A nanobody against a Clostridia mRNA interferase, change by change

The target is an mRNA interferase from Clostridia, an enzyme of a family that cuts messenger RNA. The chain modelled here may be only one domain of it. The binder is a nanobody of 117 residues. Both are numbered sequentially along the chains shown, so the nanobody numbers do not follow an antibody scheme.

Target sequence: MKNNEKEPAIHRGDLFLADLGPGADGNRLLRPVLVIQNDIGNRFCDTVIVVPLTASFKAKRLLFSVLIPRGAETGLCGDHIALFSQIRTLPRSQFHPENRLGRSDANTMTQVDQAIQLSLGLSTLQKLQNRTRSRRKSS

Starting nanobody sequence: QVQLVESGGGLVQPGGSLRLSCAASRSINSNHKVGWYRQAPGKERESVASHVNEDRIYYADSVKGRFTISRDNAKNTVYLQMNSLKPEDTAVYYCTTYDFSTYEQSWGQGTQVTVSS

Modelled complex:
């Protein structure tokens, strides 16, 4: 027997279309979401932790919002904003390969990590600014 | 709402081929994901193939190498070429589109494909 375990279908940083319920116009819409759950959870849990994306530019005003760029790697046809005030869980069954769009790059995921910390109260803006100033002094 | 009409289904022998077509009532373009699902009696609907762009094409494991999805945006038409058909491919096949700009998903009424020995 080949030791050919399938790669997990879901990785942290992946972008999928998922059903988040009816939109503002009443249509039931698949919306882009960003996977933020770690890959152990992605492999073994019945749910996946995600952040919804929006094309609405009003969300750019939030300090913990993150731009997810359009492109071949993300599979997005336009830039989107990840909304870290709206972290949620979805059933694993929604993450079918046909709805996978792509993946965010490492630089974007660094910004995502910071936005998660701010949104969940694990860090403050002052602590993040102090780290930034420290880097400037050392360069 | 985009209306989608499938055609090209029918009865075919194992090993045969069919080409499904899906005509869209509105323009389809690079802002659209297109796809095919199928549902066999007593089974859940499953994704067969989807196409976003040339770098983003999905096929179910059960159809890889046998089925090819394509699209002709100028004709507002999506195709599914089905080769080397097997009895387990028997199902109603549905065309679907997703508009990334509006988040709208549309479904066709389905076309029956029957593969009988």

The structures are predicted, and the verdicts on binding come from scoring those predicted interfaces, not from experiments.

In the starting model, the nanobody sits on two kinds of surface. One is a polar stretch of the target, H96 to R100, centred on the acidic residue E98. Binder K33, in CDR1, forms a salt bridge with E98 and also hydrogen-bonds to N99. Framework residues Y37 and S47 touch E98 too, while Y58, in CDR2, lies against H96, P97 and E98. Nearby, the side chain of binder R56 hydrogen-bonds to the backbone of target R100 and L101. The other surface is greasier, and CDR3 covers it: Y98 meets target L17 and L30, F100 meets L17, C77 and L101, and Y103 meets L29, R31 and P32 while hydrogen-bonding to H80.

Each mutant below is compared with the parent, meaning the best design at that point. A change is carried forward only if its mutant replaces the parent.

1. The first mutant changes Y to P at position 98, in CDR3. In the parent, Y98 packs against target L17 and L30, and its side chain hydrogen-bonds to the backbone of L30. The mutant is expected to be a weaker binder, so the parent stays. The model gives P98 no dependable placement, so its contacts cannot be read. A likely reason is size: proline is much smaller than tyrosine and has no hydroxyl to offer.

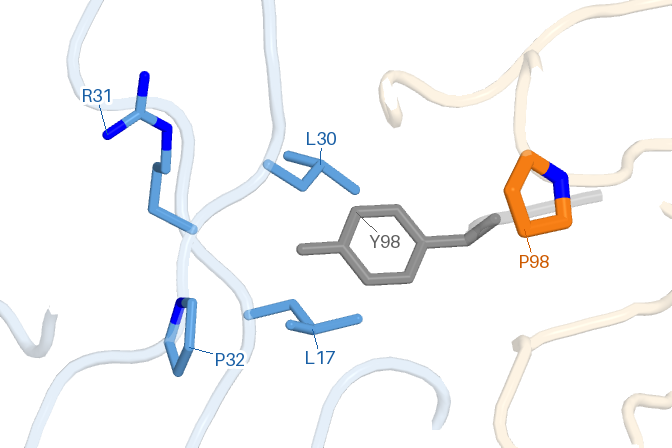
Y to P at position 98 near target L17, L30, R31 and P32, laid onto the earlier pose, with the old side chain gray, the new one orange and the target's residues blue. Throughout, dashed lines are the polar contacts of just the one model drawn; some don't hold up in repeat predictions, and the text doesn't count them.

2. Three changes come together here: R to K at position 56, Y to K at position 98 and Y to T at position 103. R56 holds the backbone of target R100 and L101, Y98 covers L17 and L30, and Y103 reaches L29, R31, P32 and H80. This mutant ranks lower than the parent and is dropped. None of the three new side chains is placed with confidence. Exchanging two aromatic residues for a charged and a small polar one probably suits the greasy patch poorly, but the trial cannot say which change matters most.

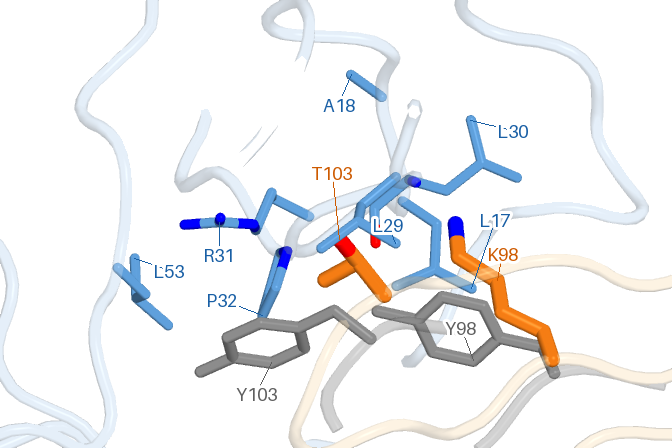
Y to K at position 98 and Y to T at position 103 near target L17, A18, L29, L30, R31, P32 and L53, laid onto the earlier pose.

3. Now position 103 is changed alone, from Y to L. The parent's Y103 packs on target L29, R31 and P32, and hydrogen-bonds to H80 and to the backbone of A55. Predicted binding is weaker, and the parent is kept. L103 has no reliable pose. Leucine is still greasy, but it cannot form the tyrosine's side-chain hydrogen bonds, which may be what is missed.

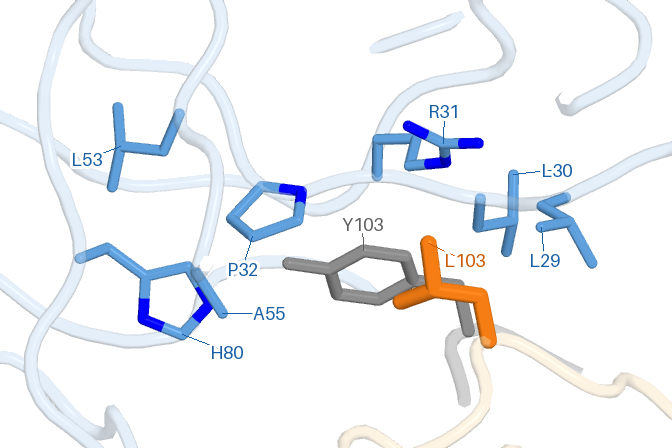
Y to L at position 103 near target L29, L30, R31, P32, L53, A55 and H80, laid onto the earlier pose.

4. The next mutant combines S to A at position 30, Y to K at position 98 and Y to R at position 103. S30, in CDR1, only grazes target C77; the two tyrosines make the CDR3 contacts already described. In silico, the trio underperforms the parent, which remains in place. The new residues are not confidently positioned. One plausible problem is charge, since R103 would arrive near target R31, also positive, though the three effects cannot be separated.

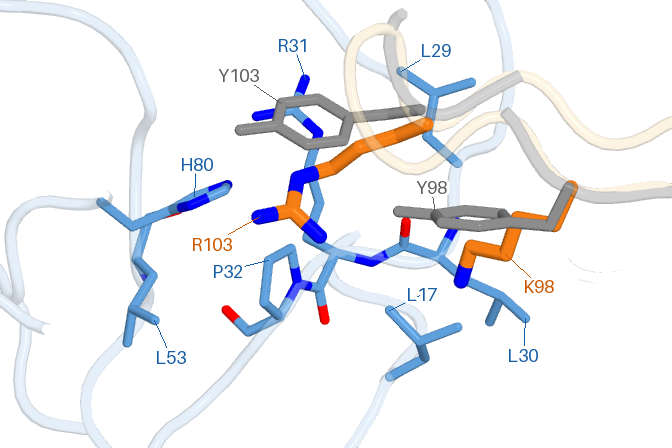
Y to K at position 98 and Y to R at position 103 near target L17, L29, L30, R31, P32, L53 and H80, laid onto the earlier pose.

5. Attention moves to position 100, in the middle of CDR3, with F to N. F100 packs on target L17, C77 and L101. The change makes for a weaker predicted binder and is not kept. N100 cannot be placed with confidence. Asparagine is smaller, polar and has no ring, so it probably covers these nonpolar neighbours less well.

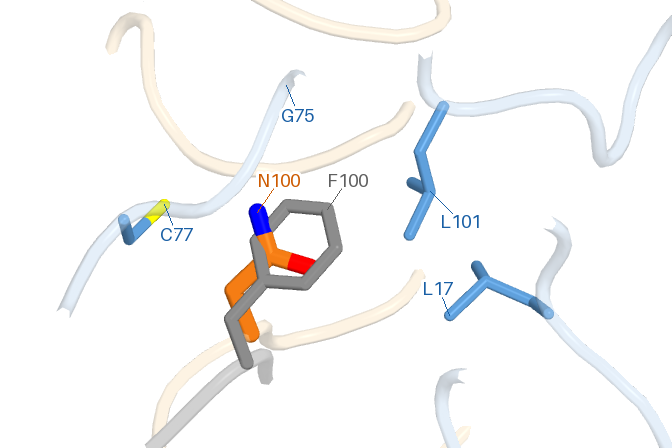
F to N at position 100 near target L17, G75, C77 and L101.

6. The same position is tried again, this time F to Y. The aromatic ring stays and a hydroxyl is added where F100 touches L17, C77 and L101. This mutant outperforms its parent in silico and becomes the new parent. Y100 packs on C77 and L101, while binder R56 shifts, gaining a hydrogen bond to the backbone of P97 and losing its contacts with L101. This tally does not explain the gain; the added hydroxyl may suit a site with polar surroundings, but no hydrogen bond from it is seen.

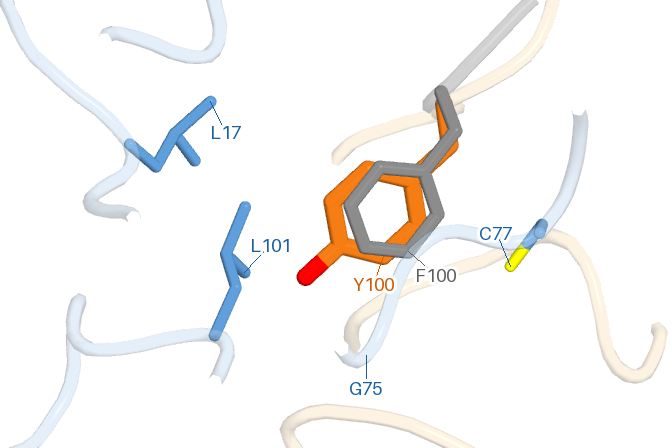
F to Y at position 100 near target L17, G75, C77 and L101.

7. Three changes follow: V to T at position 34, N to S at position 53 and Y to W at position 100. V34 has no steady target contact, N53 brushes G75 and L101, and Y100 packs on C77 and L101. The mutant ranks below the parent and is set aside. W100 actually touches more, adding L17, while S53 keeps only a light touch on G75. Tryptophan's larger ring system may fit less comfortably, but the companion changes leave this open.

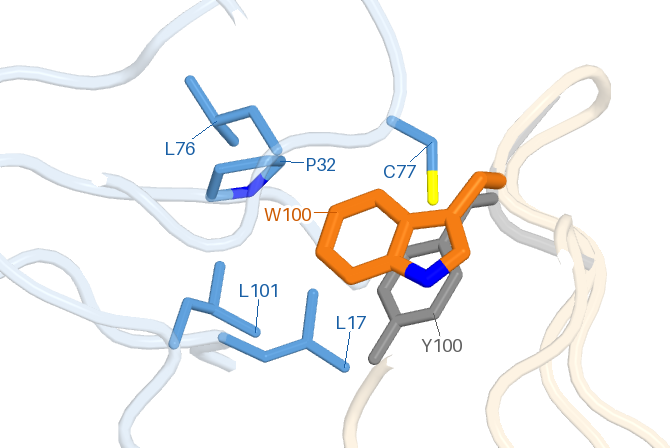
Y to W at position 100 near target L17, P32, L76, C77 and L101.

8. Position 98 returns with Y to F, which removes only the hydroxyl. In the parent, Y98 packs on target L17 and L30 and hydrogen-bonds to the backbone of L30. Despite the loss of that bond, the mutant is predicted to bind more strongly, and F98 is carried forward. The ring still packs on both leucines, and binder K33 now packs on E98 as well. A fully nonpolar side chain probably suits two leucines better than one with a hydroxyl to satisfy.

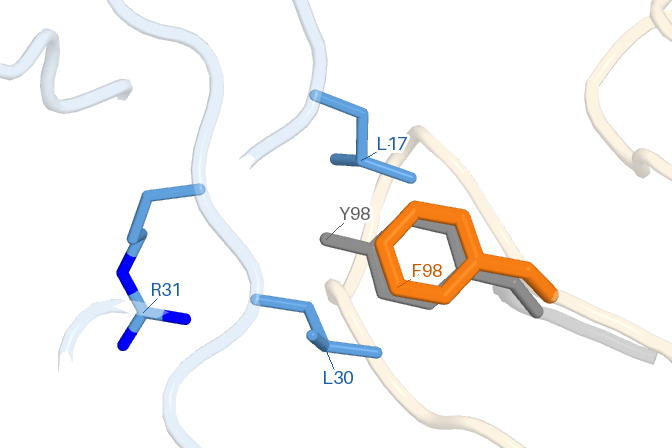
Y to F at position 98 near target L17, L30 and R31.

9. This mutant joins V to I at position 52, D to R at position 55 and Q to E at position 105. V52 packs on target E98, D55 has no steady contact, and Q105 lightly touches L30. The result is about level with the parent, so nothing is carried forward. E105 forms a salt bridge with target R28, but Y37 turns from E98 to R28, and contacts from N31 to C77 and from R56 to R100 disappear. The new charge pairing may simply be offset by these losses.

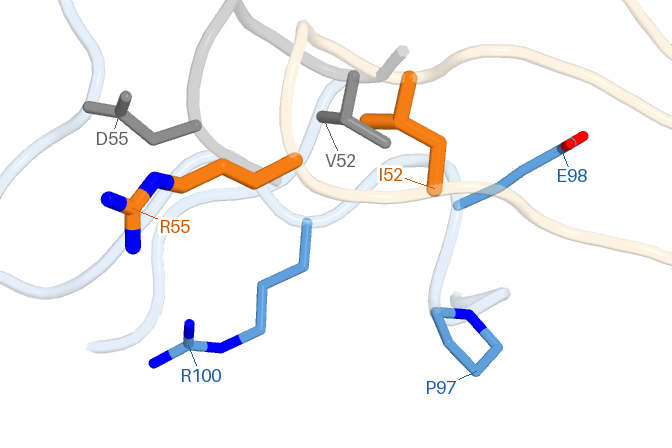
V to I at position 52 and D to R at position 55 near target P97, E98 and R100.

10. A single change, R to N at position 56, tests CDR2. The parent's R56 hydrogen-bonds to the backbone of target R100 and packs on that residue, although the two arginines carry like charges. The mutant ranks far lower, and R56 stays. N56 has no trustworthy pose. Asparagine is shorter, so in this setting it may fail to replace the arginine's reach, even though it removes the like charge.

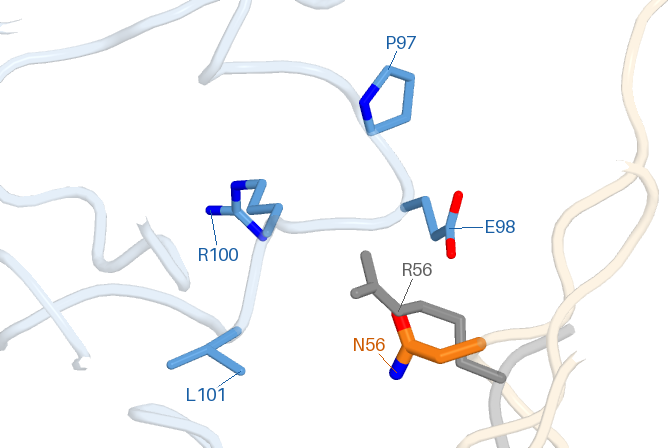
R to N at position 56 near target P97, E98, R100 and L101, laid onto the earlier pose.

11. Next door, D to R at position 55 is tried by itself. D55 makes no steady contact with the target. This swap is expected to give a weaker binder, and the parent holds. R55 finds no steady partner either, while N31 loses C77 and Y58 loses H96. The long, charged side chain seems to bring no contact that would pay for those losses.

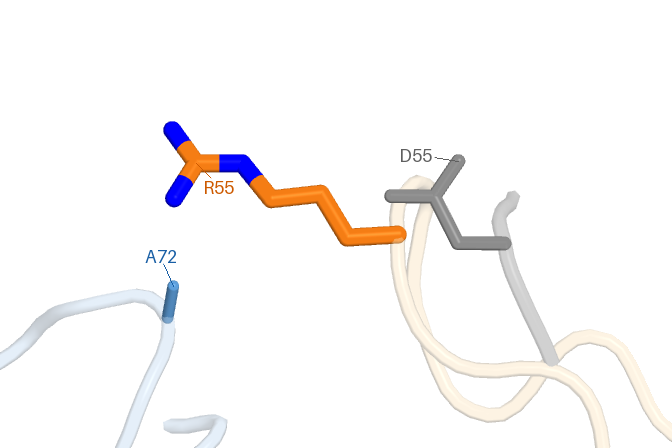
D to R at position 55 near target A72.

12. Another trio: K to Y at position 33, R to K at position 56 and Q to L at position 105. K33 forms a salt bridge with target E98, R56 holds the backbone of R100, and Q105 touches L30 lightly. The mutant falls far behind the parent and is discarded. None of the three replacements is confidently placed. Losing the positive charge that faces E98 is a reasonable suspect, but not an isolated one.

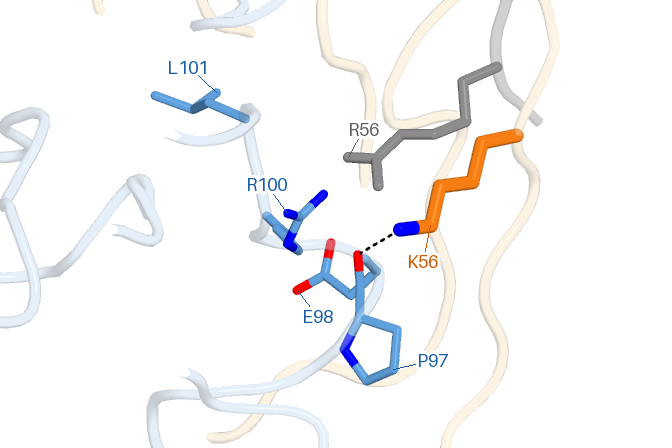
R to K at position 56 near target P97, E98, R100 and L101.

13. Position 58 now goes from Y to R. Y58 packs on target H96 and E98 and hydrogen-bonds to H96. Predicted binding is much weaker, and Y58 is retained. R58 does find contacts, packing on P97 and E98 and hydrogen-bonding to the backbone of P97, but H96 is lost, along with V52's contact with E98 and R56's with R100. Arginine lacks the aromatic ring that lay against H96, which may matter more than its charge.

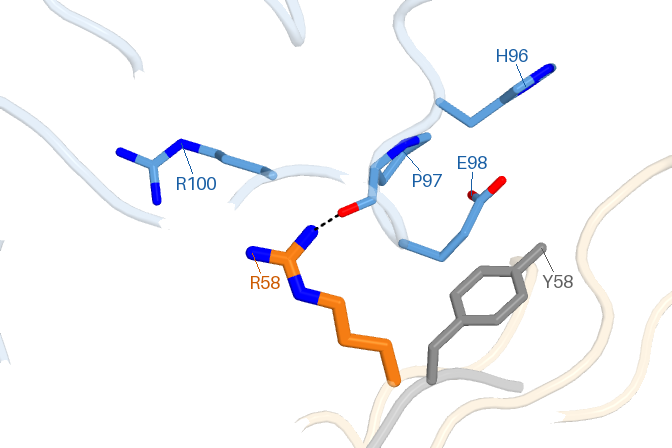
Y to R at position 58 near target H96, P97, E98 and R100.

14. Three CDR2 changes are now combined: V to I at position 52, D to R at position 55 and R to N at position 56. In the parent, V52 packs on target E98, D55 has no steady contact, and R56 holds the backbone of R100. Together they outperform the parent in silico, and all three are carried forward. R55 now packs on A72 and forms a salt bridge with E73, while N56 hydrogen-bonds to the backbone of L101. Since R55 and N56 each did worse alone, the gain probably depends on the combination, perhaps with R55 supplying a positive charge near E73.

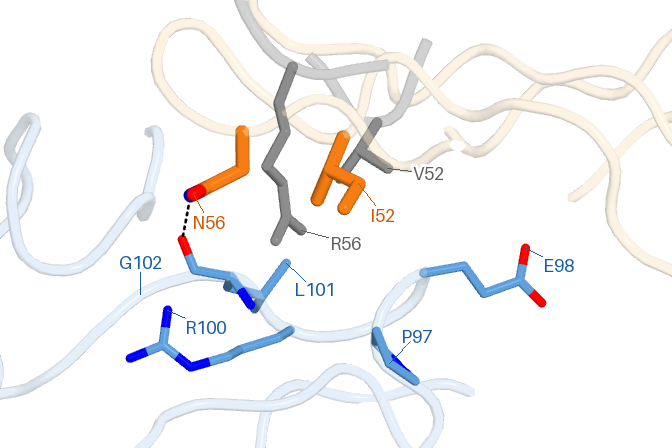
V to I at position 52 and R to N at position 56 near target P97, E98, R100, L101 and G102.

15. Position 98 changes once more, from F to I. F98 packs on target L17 and L30. The mutant ranks higher and becomes the parent. Oddly, I98 only grazes the two leucines, and Q105 loses L30, while Y103 gains a contact with L17. The contacts do not clearly explain the improvement; perhaps a smaller greasy side chain lets Y103 settle closer.

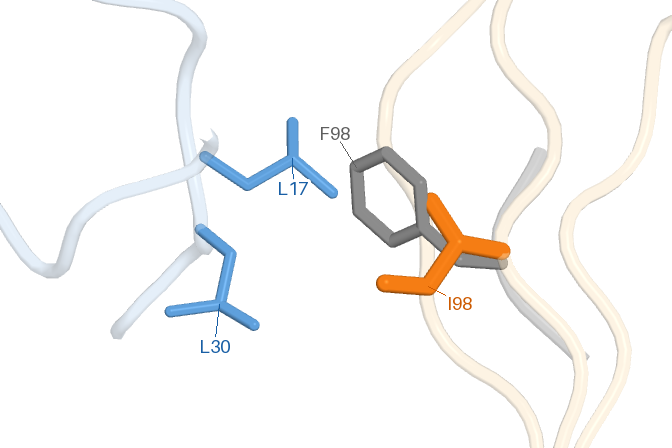
F to I at position 98 near target L17 and L30.

16. The last mutant takes position 100 from Y back to F. The parent's Y100 packs on target L17, C77 and L101. Without its hydroxyl, the design is predicted to bind far more weakly, and Y100 stays. F100 keeps C77 and L101 but loses L17; S47 and S50 lose their hydrogen bonds to E98, and I52 its packing there. This agrees with the earlier F to Y result: the hydroxyl appears to help, though the model shows no direct bond that explains why.

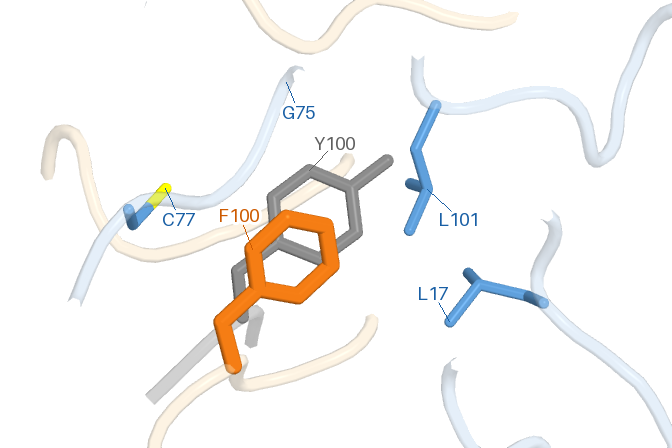
Y to F at position 100 near target L17, G75, C77 and L101.

The best design is therefore the mutant from trial 15. It differs from the start by I52, R55, N56, I98 and Y100, and is predicted to bind far more strongly.

Final nanobody sequence: QVQLVESGGGLVQPGGSLRLSCAASRSINSNHKVGWYRQAPGKERESVASHINERNIYYADSVKGRFTISRDNAKNTVYLQMNSLKPEDTAVYYCTTIDYSTYEQSWGQGTQVTVSS

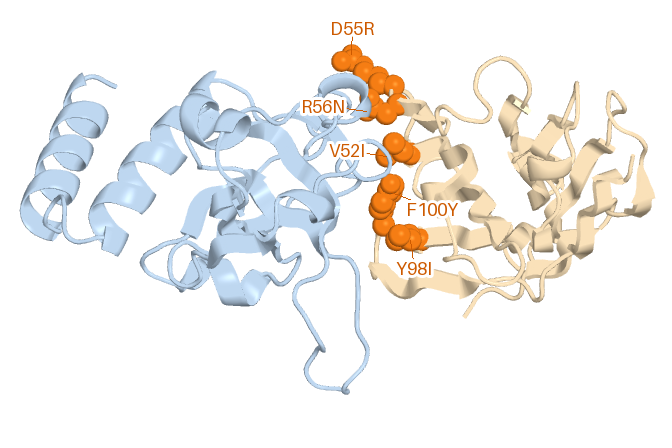
The whole final complex, with the target pale blue, the binder pale orange and the side chains that differ from the start shown as orange spheres.

What does this target want from a binder? Around E98, the predictions favor a positive charge and small hydrogen-bonding groups. In the final model, K33 pairs with E98, and Y37, S47 and S50 hydrogen-bond to it. Replacing K33 was tried only within a losing trio, so its importance is likely, not proven. Position 58 favors an aromatic tyrosine against H96, P97 and E98; arginine there is best avoided.

On the greasier side, position 98 favors a nonpolar side chain beside L17 and L30. Isoleucine ranks above phenylalanine, and phenylalanine above tyrosine, while proline loses alone and lysine loses in both groups that include it. Position 100 favors tyrosine, beside L17, C77 and L101: phenylalanine ranks lower in both settings, asparagine does worse than phenylalanine, and tryptophan loses in company. Position 103 also favors tyrosine, which reaches L17, P32 and H80. Leucine loses alone, and threonine and arginine lose in groups.

CDR2 carries the subtlest lesson. R55 and N56 are favored together, alongside I52, but neither is favored alone in the earlier parent. These positions are best changed as a set, and the share owed to I52 remains unknown. At position 105, a salt bridge to R28 brought no clear overall gain, a reminder that one added contact does not guarantee a better predicted binder.